Biochemist: The target is a lipid/polyisoprenoid-binding YceI-like domain-containing protein from Alphaproteobacteria.

Target sequence: MTRLLLAASAALLTATAAQAEPVNFEFDKSHTLIEASWDHQGYSTQRLQFTDYDGTLSLDLETPANSTVDITFNLIDGFWVGAHQERFIGHLNSDDFFETEANPTAHFVATGFETEDGETGTMTGDLTMNGMTNPVSLDVTLNQVGETRDGATKLGFTATGSLLRSEWDMGFAVPFVSDEISLFISTEVTAAQ

Starting minibinder: MTERERQKAILREMLEAAAGEPLSDEDVDYNFDRAEKLPEFDELLAAFEKGLDDPDAPERLRAIAERNPDNYFLVILVEVALNAIERRRR

Structural biologist: All structures and outcomes here are computed predictions, with no binding measured.

Biochemist: In the binder, aspartate 27 to glutamine and phenylalanine 73 to asparagine: keep or toss?

Structural biologist: Keep; predicted binding improves, making this the baseline. On helix 5, Asn73 gives up contact with target Ala173, retains Phe172 and hydrogen-bonds to Asp96, which loses its salt bridge to binder Arg34. Binder Ala35 and Leu77 now reach Phe172, and Ile76 reaches Val177. Gln27, on helix 2, makes no lasting contact, so Asn73 seems the likelier cause.

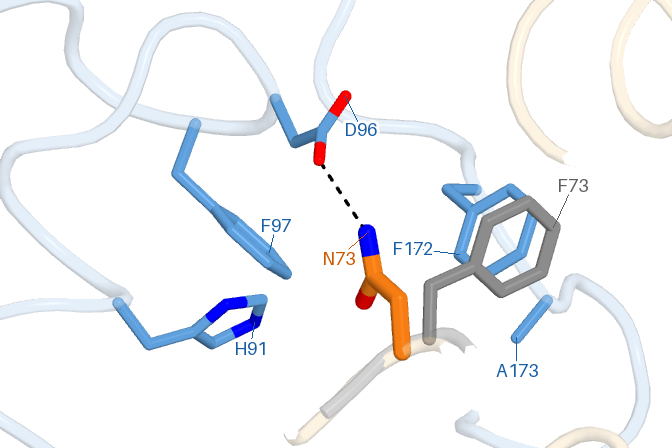
Phenylalanine 73 to asparagine near target Asp96, Phe172 and Ala173, with the old side chain gray, the new orange and the target blue. In every panel, a dashed line is a polar contact in that particular model; some don't hold up in repeat predictions, and the text doesn't count them.

Biochemist: Do alanine 18 to arginine and tyrosine 30 to phenylalanine improve or spoil binding?

Structural biologist: They spoil it, in the prediction. Arg18, on helix 1, still meets target Phe176. On helix 2, Phe30 stays against the target's Asp169–Phe172 stretch but, lacking a hydroxyl, loses the hydrogen bonds to Asp169 and Gly171. That probably contributes.

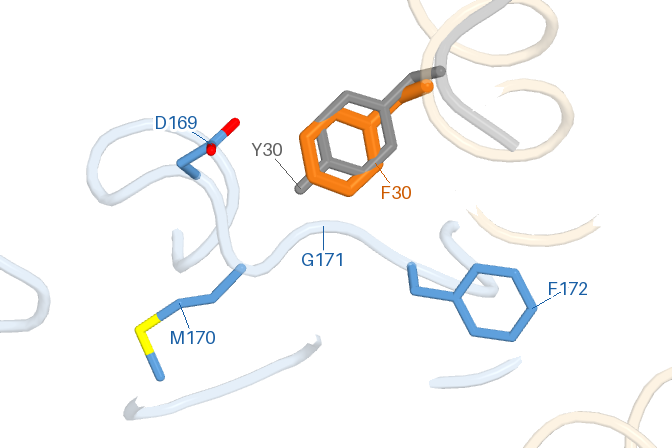
Tyrosine 30 to phenylalanine beside target Asp169, Gly171 and Phe172.

Biochemist: Tag alanine 19 to leucine with tyrosine 30 to leucine: better, worse or tie?

Structural biologist: Far worse, as modelled. Leu19, on helix 1, adds target Pro175 to its Phe176 contact. Leu30, however, loses the hydrogen bonds and only grazes the loop, suggesting the ring matters too.

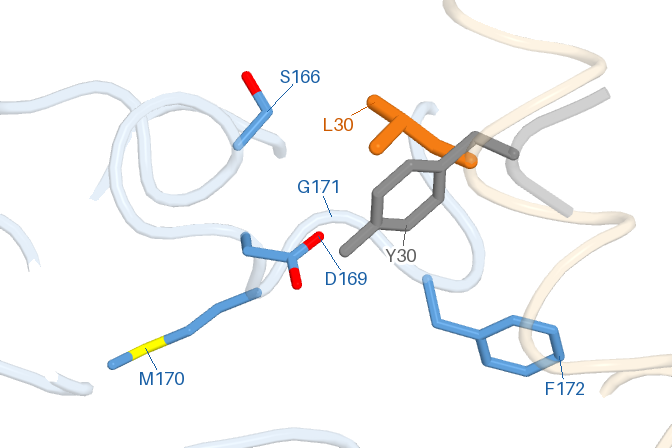
Tyrosine 30 to leucine near target Asp169, Gly171 and Phe172.

Biochemist: Do alanine 35 to serine and isoleucine 76 to leucine favour binding?

Structural biologist: They disfavour predicted binding. Ser35, on helix 2, hardly reaches target Phe172, and Leu76, on helix 5, keeps Gln41 but loses Ala173 and Val177. New salt bridges from binder Arg34 and Lys37 to target Asp96 and Asp95 apparently cannot offset the lost nonpolar contact.

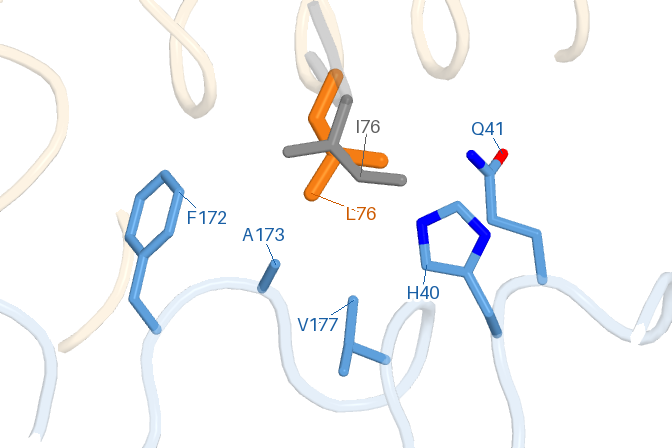
Isoleucine 76 to leucine near target Gln41, Ala173 and Val177.

Biochemist: Asparagine 31 to aspartate and glutamate 40 to aspartate: keep or toss?

Structural biologist: Keep; computed binding improves, giving a new baseline. On helix 2, Asp31 retains the hydrogen bond to target Ala173's backbone, drops the one to Val174 and settles against Phe172. Binder Gln27 now bonds to Gly171's backbone and touches Val174, while Leu23 loses Pro175. Loop residue 40 stays off the interface, so the rearrangement around Asp31 is the likelier explanation.

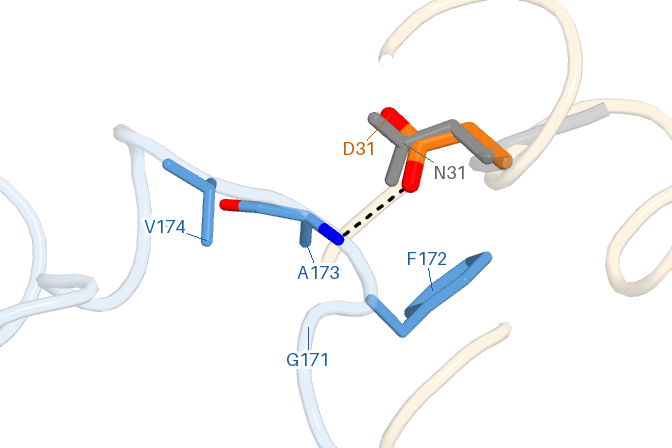
Asparagine 31 to aspartate beside target Phe172, Ala173 and Val174.

Biochemist: Do alanine 9 to glutamate, alanine 47 to valine and asparagine 73 to phenylalanine help or hurt?

Structural biologist: They hurt predicted binding badly. Positions 9 and 47, on helices 1 and 3, make no stable target contact. Phe73 regains target Ala173 but cannot hydrogen-bond to Asp96, and binder Asp31 and Arg34 lose Phe172. The bulky ring may disturb how its neighbours fit.

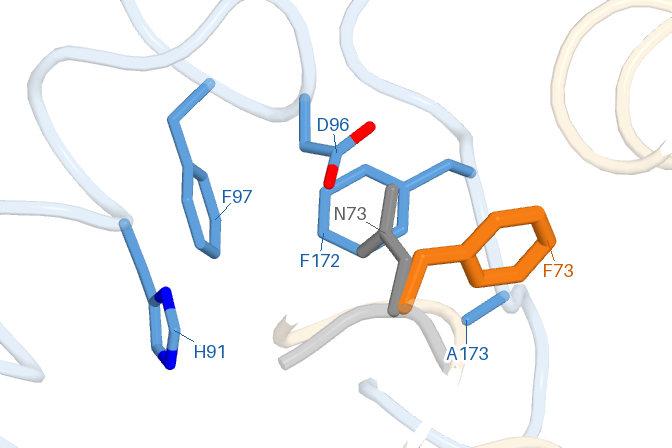
Asparagine 73 to phenylalanine near target Asp96, Phe172 and Ala173.

Biochemist: How would you tag leucine 15 to isoleucine, alanine 18 to arginine and alanine 35 to glycine?

Structural biologist: Worse, by prediction. Ile15 and Arg18, on helix 1, both maintain contact with target Phe176. Gly35 lacks the methyl that rested on Phe172, and glycine tends to weaken helices. That is plausible, but Arg18 also appeared in an earlier setback.

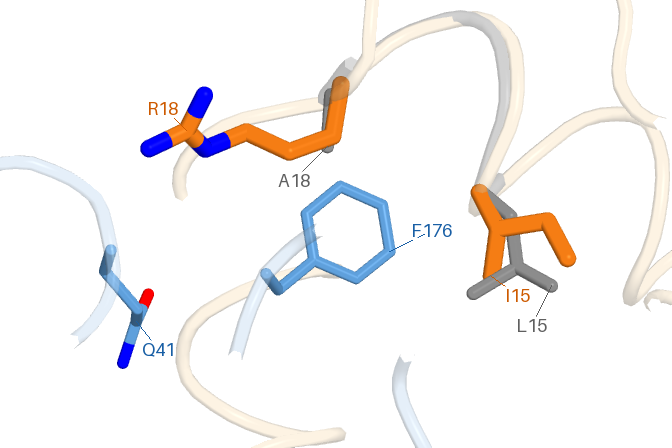
Leucine 15 to isoleucine and alanine 18 to arginine near target Gln41 and Phe176.

Biochemist: Comment on glutamine 27 to arginine, alanine 35 to asparagine and tyrosine 72 to methionine.

Structural biologist: They strongly disfavour modelled binding, and no reliable complex emerges. In the baseline, Gln27 holds target Gly171 and Val174, Ala35 meets Phe172, and Tyr72, on helix 5, lies against the target helix at Arg87, Phe88 and His91. Disturbing any of these could be responsible.

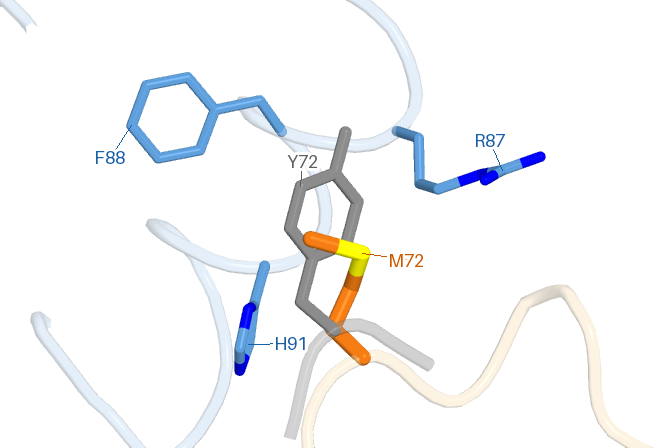
Tyrosine 72 to methionine near target Arg87, Phe88 and His91.

Biochemist: Keep or toss glutamine 27 to tyrosine, alanine 35 to glutamate and leucine 77 to methionine?

Structural biologist: Toss; predicted binding is far worse, with the binder's placement too uncertain to read contacts. Ala35 and helix 5's Leu77 both adjoin target Phe172 in the baseline. Glutamate might fit poorly against that ring, although losing Gln27's hydrogen bond could also matter.

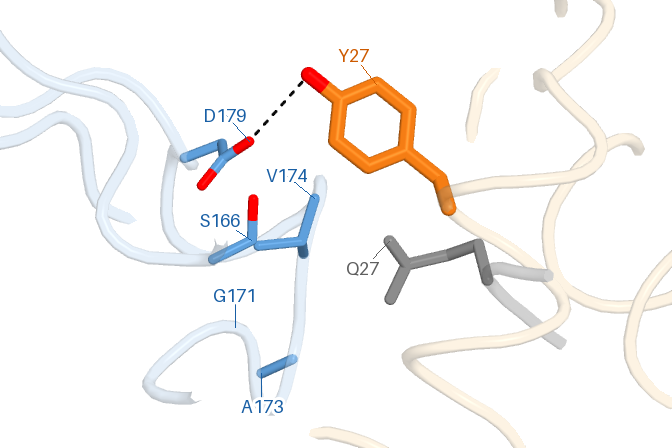
Glutamine 27 to tyrosine near target Gly171, Ala173 and Val174.

Biochemist: Do alanine 19 to asparagine, leucine 38 to phenylalanine and valine 80 to isoleucine improve or spoil things?

Structural biologist: They improve predicted binding and become the baseline. Loop residue Leu38 had no lasting contact, whereas Phe38 reaches target Phe172. Asn19 and helix 5's Ile80 still meet Phe176, now with larger side chains. Fuller coverage of both rings may explain the gain, though no substitution is isolated.

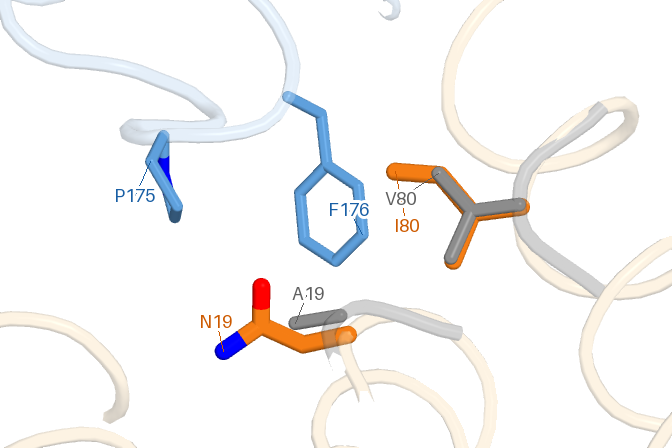
Alanine 19 to asparagine and valine 80 to isoleucine near target Pro175 and Phe176.

Biochemist: Better, worse or tie for alanine 17 to isoleucine with phenylalanine 48 to tyrosine?

Structural biologist: A predicted tie, so the baseline stands. These positions, on helices 1 and 3, engage the target neither before nor after. Binder Asn19 picks up target Pro175 without evident benefit.

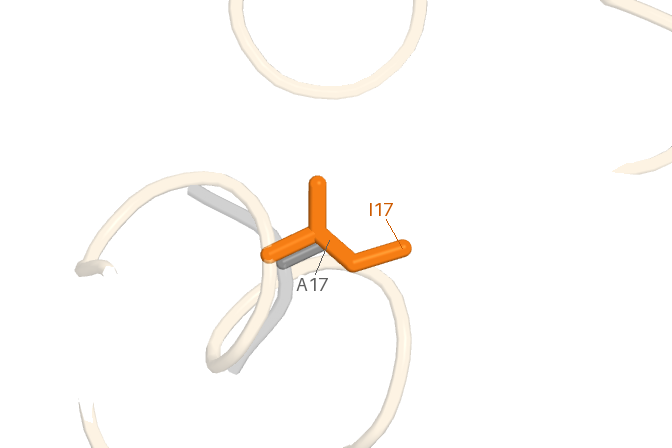
Alanine 17 to isoleucine, with no target residue close enough to draw.

Biochemist: Is binding favoured by aspartate 31 to asparagine, asparagine 73 to phenylalanine and isoleucine 80 to valine?

Structural biologist: It is heavily disfavoured in the model. All three restore starting residues. Asn31 recovers its bond to target Val174 but leaves Phe172, and binder Gln27 loses its Gly171 bond. Phe73 adds Ala173, and Val80 keeps Phe176. Baseline Asn73 no longer shows its Asp96 bond, so its apparent advantage may lie in size and fit.

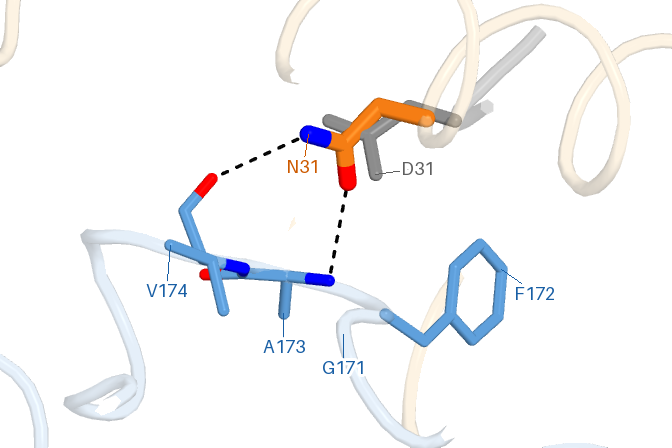
Aspartate 31 to asparagine beside target Gly171, Phe172, Ala173 and Val174.

Biochemist: Tyrosine 72 to phenylalanine, isoleucine 76 to aspartate and isoleucine 80 to methionine: keep or toss?

Structural biologist: Toss; computed binding worsens sharply. Phe72 keeps target Phe88 and His91 and adds Arg87, while Met80 stays on Phe176. Asp76 trades light contacts with Ala173 and Val177 for hydrogen bonds to His40 and Gln41. Partly burying a charge might cost more than those bonds repay, but the contacts alone don't explain the drop.

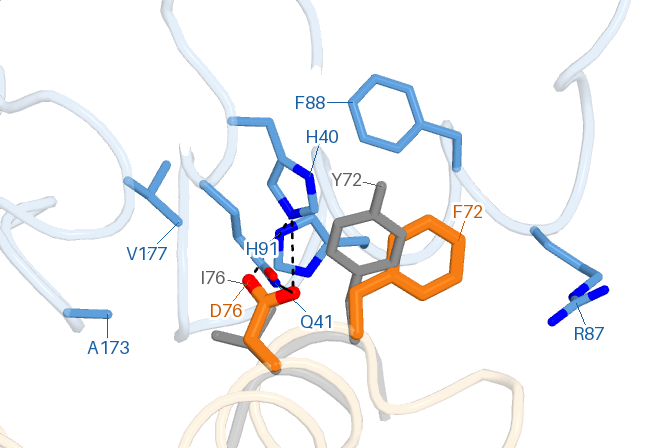
Tyrosine 72 to phenylalanine and isoleucine 76 to aspartate near target His40, Gln41, Phe88 and His91.

Biochemist: Would alanine 18 to phenylalanine, leucine 23 to tryptophan and alanine 35 to tyrosine help or harm?

Structural biologist: They greatly harm predicted binding, leaving no trustworthy arrangement. In the baseline, the alanines sit against target Phe176 and Phe172, and loop residue Leu23 skims Val174 and Pro175. Three large aromatics may simply not fit.

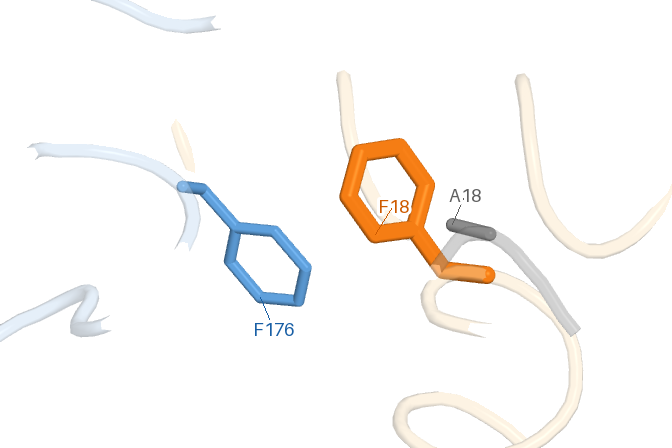
Alanine 18 to phenylalanine beside target Phe176.

Biochemist: Give a tag to leucine 15 to valine with tyrosine 30 to phenylalanine.

Structural biologist: Worse, as predicted by the model. Val15 is smaller but still touches target Phe176. Phe30 again preserves packing and forfeits the hydrogen bonds to Asp169 and Gly171. That recurrence points to the hydroxyl, although it is never removed on its own.

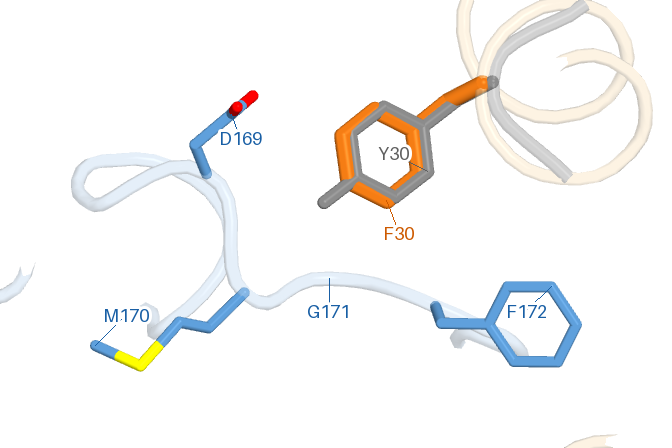
Tyrosine 30 to phenylalanine against target Asp169, Gly171 and Phe172.

Biochemist: Do lysine 50 to threonine and aspartate 53 to serine favour or disfavour binding?

Structural biologist: Neither; expected binding is about the same, and the baseline stays. Both helix 3 positions lack stable target contacts, before and after.

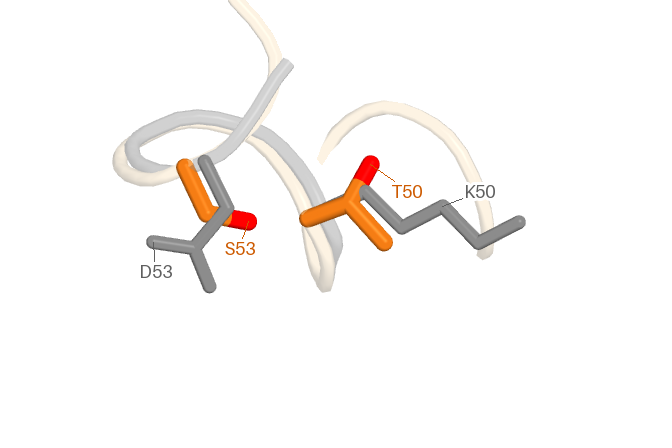
Lysine 50 to threonine and aspartate 53 to serine, with no target residue near enough to show.

Biochemist: Which design is best overall?

Structural biologist: The baseline carrying Asn19, Gln27, Asp31, Phe38, Asp40, Asn73 and Ile80. Its predicted binding is far better than the start's, with a confidently modelled interface.

Final sequence: MTERERQKAILREMLEAANGEPLSDEQVDYDFDRAEKFPDFDELLAAFEKGLDDPDAPERLRAIAERNPDNYNLVILVEIALNAIERRRR

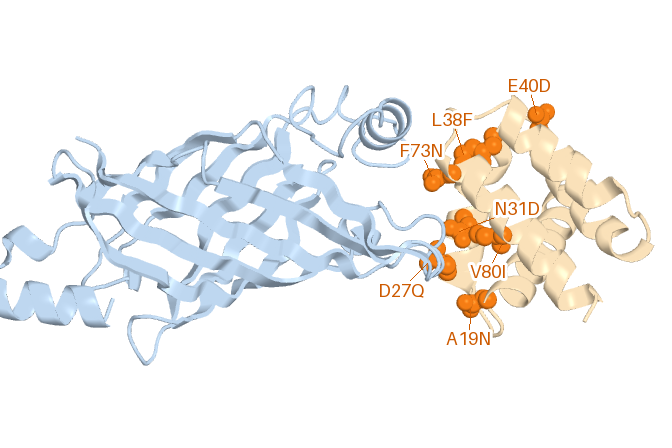
The final complex, with the target pale blue, the binder pale orange and side chains differing from the start as orange spheres.

Biochemist: What does this target want from a binder?

Structural biologist: The predictions favour a close fit around two target loop rings. Phe172 is surrounded by binder Tyr30, Asp31, Arg34, Ala35, Phe38, Asn73 and Leu77, and Phe176 by Leu15, Ala18, Asn19 and Ile80. They also favour polar partners for that loop: Tyr30's hydroxyl for Asp169 and Gly171, Gln27 and Asp31 for its backbone, and Arg34's positive charge for Asp169. At the edges, binder Tyr72 rests on target Phe88 and His91, Asp70 pairs with Arg87, and Glu79 bonds to Gln41.

Since substitutions always came together, individual preferences are inferences. The predictions favour keeping tyrosine at binder position 30, alanine at 18 and 35, compact asparagine at 73 and isoleucine at 76. They argue against crowding those alanine sites, restoring phenylalanine at 73, or trading nonpolar fit for extra polar contacts.